The site on KhpA, an RNA-binding protein from Chloroflexota, poses a mixed chemical problem. Its largely helical surface places aliphatic side chains and a tyrosine beside asparagines and arginines, so a binder must cover nonpolar surface while accommodating polar and charged neighbours. The binder here is an antibody Fv. All structures and binding effects below are computed, and none is measured.

Target sequence, possibly a single domain: MERDLVEYIAKNLVNHPDKVEIYTKRTRSAFIIKLHVMQGDMGRVIGKQGRVANAIRTLLKATDNDKKHNRVILEIN

Starting design: VH: EVQLVESGGGLVQPGGSLRLSCEASEIILRSSTLNWVRQAPGKGLEWVSIIFKSFFTRYADSVKGRFTISRDNSKNTMYLQMNSLRAEDTAVYYCARQGIYFTMDFWGQGTLVTVSS VL: QSVLTQPPSVSAAPGQKVTISCSGSSSKYFPDGFSWYQQLPGTAPKLLIYDTKKRRSGIPDRFSGSKSGTSATLGITGLQTGDEADYYCGTLDLGKLRTVFGGGTKLTVL

Here is the predicted structure of the unmutated complex.
């Protein structure tokens, strides 16, 4: 499940795993995963030039076998 | 206290199959993400597979399609079904619990798999 | 395949200190989350250091982790014959989002 994968990755990247929060929203065209981390952990989750965030998004695309919606969207705030 | 015990290793011919087991001694297993890591004789550590508490699985490219990781939380046991075994699969296979920061914080003692004619 | 580079071996006398380096491309590996494992002869690996510098509970403070330039470093002071082991670094492979290990370093205590 995409939520569990995002939670696992985020909690292992950050200095404050107890402050990781994940919210989900399903729309007609997308499943949206909203990841919140402490401000000081933002750089770990995004990475230089977005490399970490892009890696997570790529992995979510590779694991999406559900045809109920067009895409999975990861938002990091 | 977490203890992980692997079993099921042995000698098998190329093309054969084995099923490895990893039994945990505590109820932590159902809340844990678990890995298989192997080490060929005289070589380094190679990650093989991971199973999440949600039953989602991932595999190293070298074993994808041949190995299947699974778990039975009622038995506190993780499994590795190994099919179409090759000589390069010869290794000690370790069960390892996923820790924080992508570490493996508890390891079993390993079970030896030998693939040889 | 080992893509994290470690020296194949290091040695020092009892009581001395030694360092073991671990490096990899920052475009492929998470540079802030190195781990170190000790594998004594005939035993399973044991986690020593996580998150580059943090010592696991129960590990003596003569084991330390640091970052030196673009590489992680394991330091061992007051070497004992019981420290003779293989040492592996690990970090996150960004392409696969999973642990990758270095090739290992054999420490000999002479």

Numbering runs sequentially along each chain, and binder residues are marked heavy or light. Each mutant is made from, and compared with, the best design so far, called the reference.

With heavy Tyr101→Lys, predicted binding improves. The tyrosine, in CDR-H3, hydrogen-bonds through its backbone to target Asn12. Lysine keeps that bond and adds others to target Asn15 and the backbone of Leu13 and Val14. These apparently outweigh the cost of bringing a positive charge near target Arg44. The mutant becomes the reference.

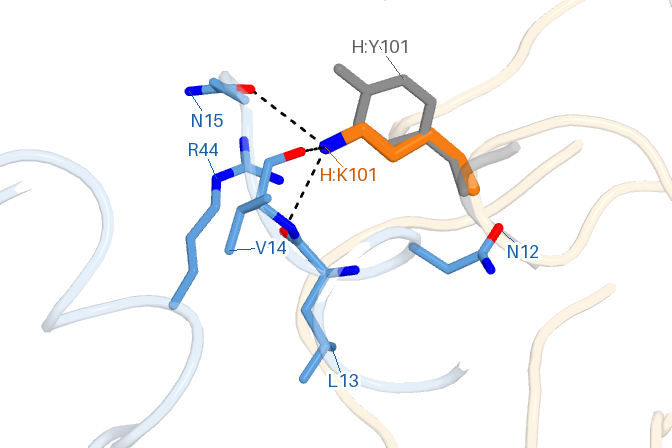
Heavy Tyr101→Lys with target Asn12, Leu13, Val14, Asn15 and Arg44, showing the old side chain in gray, the new in orange and the target in blue. Each close-up shows one of several predicted models, with close polar atoms joined by dashes; only those that persist from model to model count as bonds in the text.

What heavy Phe102→Ser/light Lys54→Ala does is sharply reduce predicted binding. In the reference, the CDR-H3 phenylalanine lies against target Tyr8, Ile9, Asn12 and Leu13 and bonds to Asn12 through its backbone, while the CDR-L2 lysine only grazes target Asn15. The mutant cannot be placed reliably on the target. Loss of the ring is the likelier cause, although the pair does not isolate it.

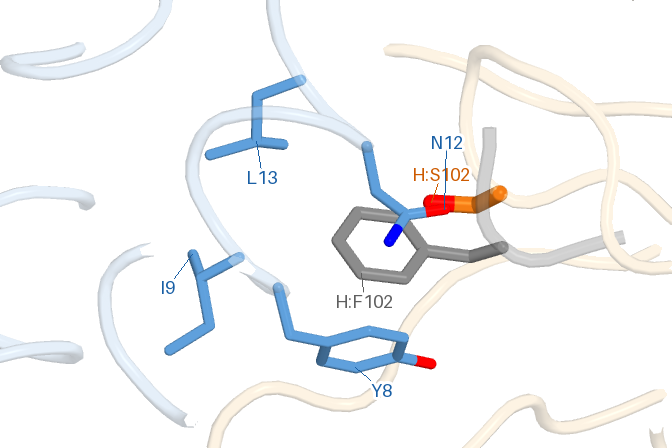
Heavy Phe102→Ser with target Tyr8, Ile9, Asn12 and Leu13.

For heavy Ser54→Glu/heavy Phe102→Thr, the computed binding outlook is strongly negative. No dependable complex emerges. Threonine is probably too small to cover the phenylalanine's patch, and glutamate puts an acid where the CDR-H2 serine brushes target Asp4. Either mutation could contribute.

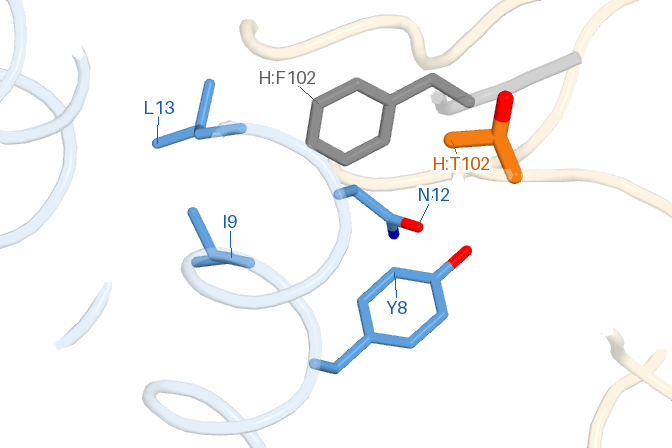
Heavy Phe102→Thr with target Tyr8, Ile9, Asn12 and Leu13.

Carrying heavy Phe56→Ile/heavy Gly99→Arg, the binder is expected to attach much less firmly. The CDR-H2 phenylalanine rests on target Met1, Leu5 and Thr63, and the CDR-H3 glycine sits just within reach of target Asn12. The mutant's placement is uncertain, so reduced nonpolar coverage and crowding by arginine both remain possible explanations.

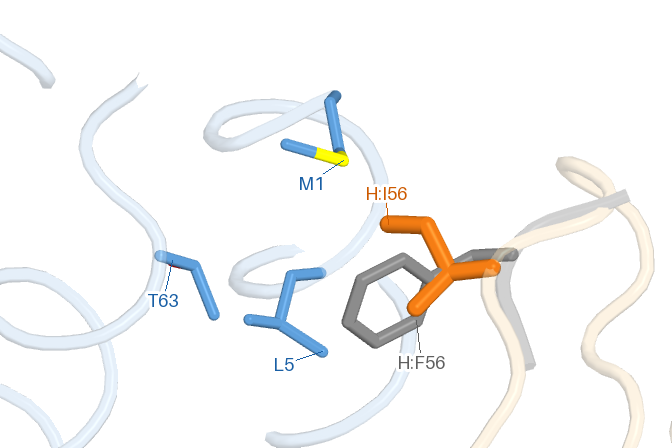
Heavy Phe56→Ile, overlaid on the reference pose, with target Met1, Leu5 and Thr63.

With heavy Phe102→Asn, predicted binding suffers severely. The model finds no convincing bound arrangement, and this time the position is tested alone. A small polar amide appears unable to replace a ring that spans target Tyr8, Ile9, Asn12 and Leu13, consistent with the serine and threonine mutants.

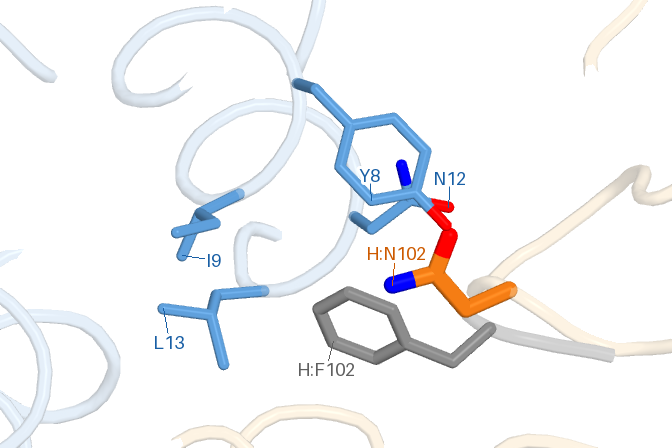
Heavy Phe102→Asn, overlaid on the reference pose, with target Tyr8, Ile9, Asn12 and Leu13.

The effect of heavy Lys101→Pro is to weaken modelled binding greatly. Proline lacks both the lysine amine and a backbone NH, and it restricts the loop's shape. It may therefore disrupt the hydrogen bonds to target Asn12 through Asn15, though no reliable structure is available to show this.

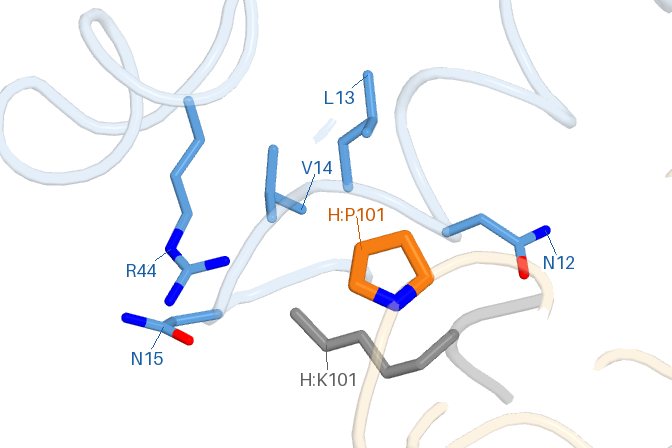
Heavy Lys101→Pro with target Asn12, Leu13, Val14, Asn15 and Arg44.

The predicted outlook for heavy Lys101→Phe/light Leu97→Thr is far poorer binding. One mutation removes the hydrogen-bonding amine, and the other puts a smaller, more polar residue where the CDR-L3 leucine meets target Ile9 and Leu59. The complex is left unresolved, and the loss cannot be divided between them.

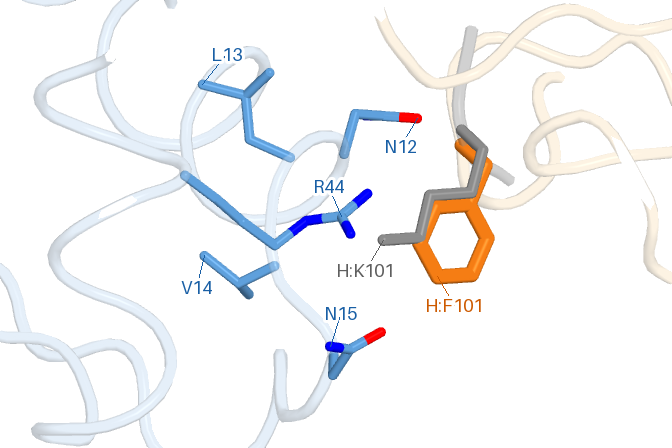
Heavy Lys101→Phe with target Asn12, Leu13, Val14, Asn15 and Arg44.

Carrying heavy Gln98→Arg, the binder is predicted to hold far more weakly. This CDR-H3 glutamine both touches and hydrogen-bonds to target Tyr8. The longer, charged arginine plausibly cannot reproduce that fit, but its own contacts cannot be assigned with confidence.

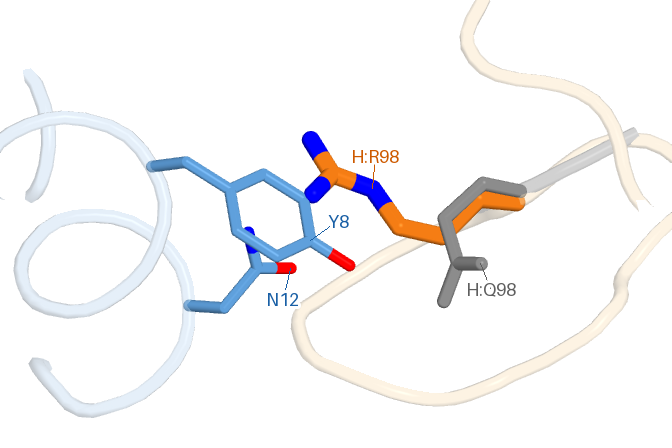
Heavy Gln98→Arg, overlaid on the reference pose, with target Tyr8 and Asn12.

In the case of light Leu94→Phe, predicted binding suffers. The CDR-L3 leucine sits against target Ile9 and Ala55, whereas phenylalanine meets Val52 instead. The shift suggests that a flat ring suits this spot less well than a branched aliphatic group.

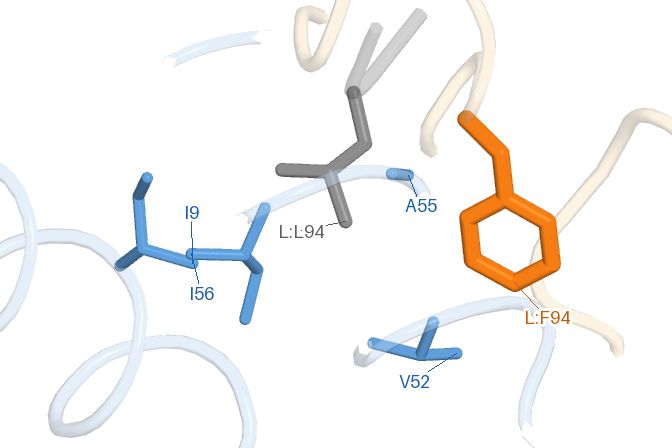
Light Leu94→Phe with target Ile9, Val52, Ala55 and Ile56.

What heavy Lys101→Leu does is lower computed binding steeply. Leucine retains a backbone bond with target Asn12 and leans on Leu13, and light Phe30 gains contact with target Val52. However, the hydrogen bonds to target Leu13, Val14 and Asn15 disappear. Added nonpolar contact seems a poor substitute for them.

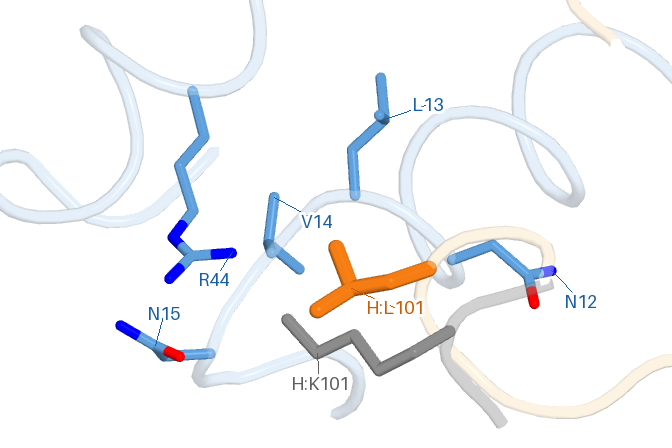
Heavy Lys101→Leu with target Asn12, Leu13, Val14, Asn15 and Arg44.

For light Lys96→Phe, the predicted binding outlook is about neutral. Either side chain at this CDR-L3 position only skims target Leu59, which probably explains why so different a chemistry matters so little. The mutation is not kept.

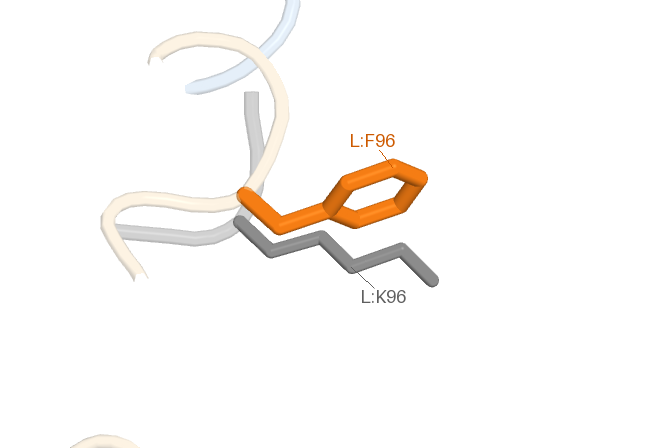
Light Lys96→Phe, with no target residue close enough to be drawn.

Carrying heavy Arg58→Leu/heavy Lys101→Phe, the binder is expected to attach less firmly. The CDR-H2 position gives up marginal contact with target Leu59 and Thr63, and phenylalanine keeps only the backbone bond to target Asn12. New contacts from light Ser27 to target Arg51, and from light Phe30 to target Arg44 and Val52, evidently do not compensate. The contacts leave unexplained why the loss is milder than with leucine at heavy 101.

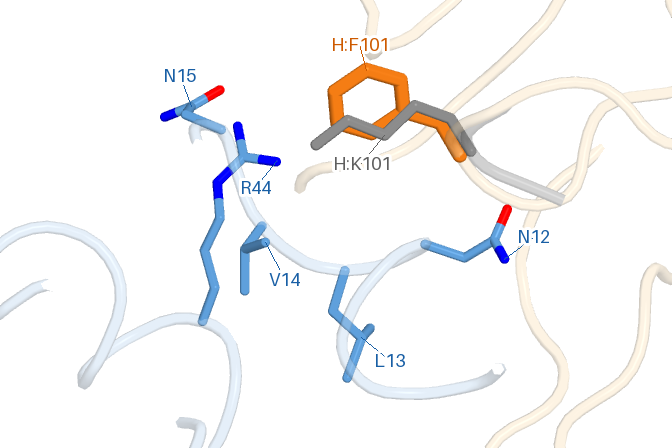
Heavy Lys101→Phe with target Asn12, Leu13, Val14, Asn15 and Arg44.

With light Gly95→Ala, modelled binding improves. The CDR-L3 glycine scarcely reaches target Ala55 and Leu59, while alanine settles against Ala55 and Thr58. Neighbouring light Leu94 also gains target Ile56. The methyl group may fill a small gap or steady the loop. This mutant becomes the reference.

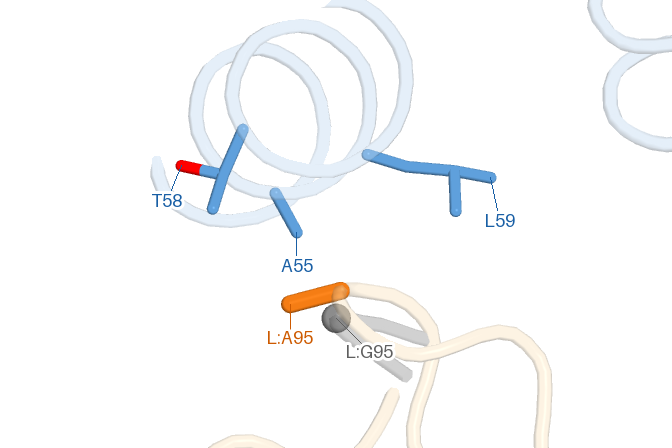
Light Gly95→Ala with target Ala55, Thr58 and Leu59.

The effect of heavy Phe52→Tyr is to reduce predicted binding. Both rings at this CDR-H2 position contact target Tyr8, but their surroundings differ. Heavy Phe102 loses target Tyr8 and light Leu94 loses target Ile9 and Ala55, although light Leu97 gains target Ala55 and Ile56. Accommodating the hydroxyl appears to disturb the wider fit.

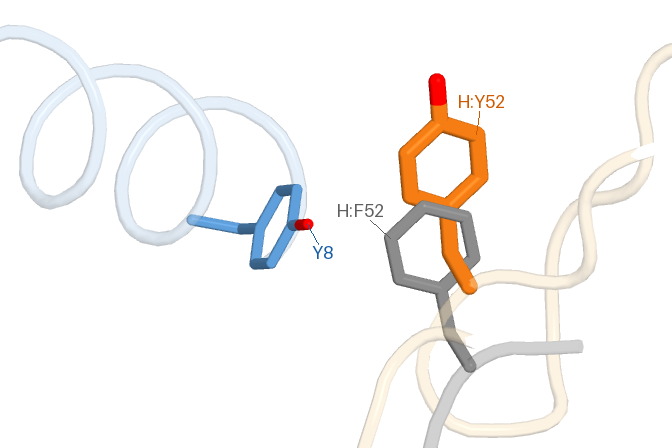
Heavy Phe52→Tyr with target Tyr8.

For light Leu92→Phe/light Leu94→Ile, the computed binding outlook is positive. At light 92 in CDR-L3, leucine has no consistent partner, whereas phenylalanine reaches target Tyr8. Isoleucine at light 94 preserves contact with target Ile9, Ala55 and Ile56. Elsewhere, heavy Lys101 recovers a bond to target Asn15 that is missing in the reference, and light Leu97 loses target Ile9. The new aromatic contact is a plausible contributor, but neither mutation is tested alone. Both are carried forward.

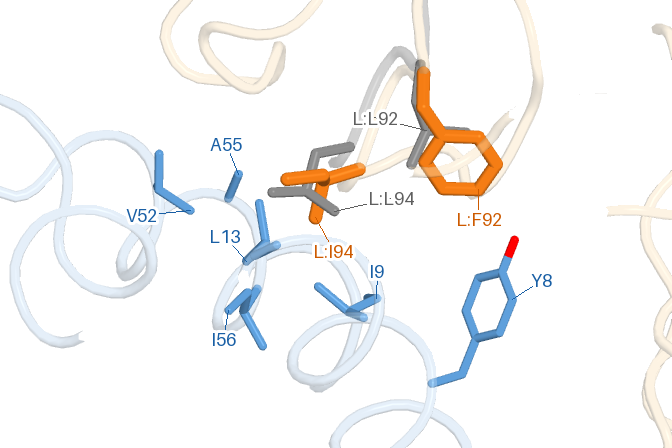
Light Leu92→Phe/light Leu94→Ile with target Tyr8, Ile9, Leu13, Val52, Ala55 and Ile56.

Carrying light Leu97→Phe, the binder is predicted to attach about as firmly as before. The ring keeps the leucine's contacts with target Leu5 and Leu59 and adds Tyr8 and Ile9. Heavy Lys101 gains a bond to the backbone of target Leu13, while light Lys54 loses one to target Asn15. Broader contact brings no clear benefit, and the reference stands.

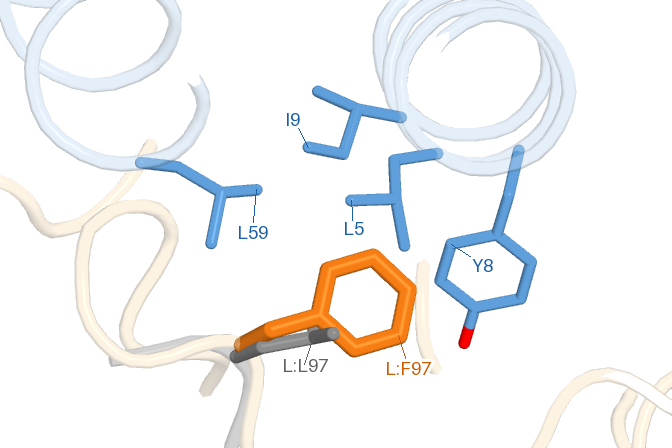
Light Leu97→Phe with target Leu5, Tyr8, Ile9 and Leu59.

The best design overall carries heavy Tyr101→Lys/light Leu92→Phe/light Leu94→Ile/light Gly95→Ala. It is predicted to bind far better than the starting design, with a confidently modelled interface.

Final design: VH: EVQLVESGGGLVQPGGSLRLSCEASEIILRSSTLNWVRQAPGKGLEWVSIIFKSFFTRYADSVKGRFTISRDNSKNTMYLQMNSLRAEDTAVYYCARQGIKFTMDFWGQGTLVTVSS VL: QSVLTQPPSVSAAPGQKVTISCSGSSSKYFPDGFSWYQQLPGTAPKLLIYDTKKRRSGIPDRFSGSKSGTSATLGITGLQTGDEADYYCGTFDIAKLRTVFGGGTKLTVL

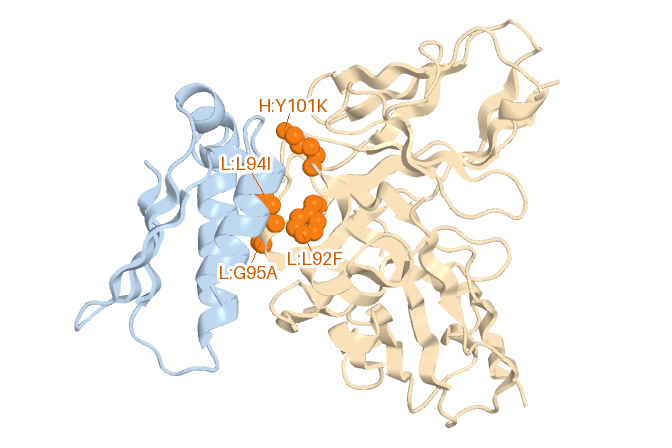
The whole final complex, with the target in pale blue, the binder in pale orange and the side chains that differ from the start as orange spheres.

The predictions favor a binder that surrounds target Tyr8 with phenylalanines at heavy 52, heavy 102 and light 92, supported by heavy Thr33 and a hydrogen bond from heavy Gln98. Along target Ala55 to Leu59, they favor aliphatic side chains: a branched one at light 94, alanine at light 95 and leucine at light 97, where phenylalanine is also tolerated. At the polar edge, they favor lysine at heavy 101, donating hydrogen bonds to target Asn15 and the adjacent backbone. Heavy Phe56 over target Met1 and Leu5, and the salt bridge from light Asp51 to target Arg44, extend the interface, although their separate contributions are untested. The substitutions to avoid, on these predictions, are small polar residues at heavy 102, proline or nonpolar residues at heavy 101, arginine at heavy 98, tyrosine at heavy 52 and phenylalanine at light 94.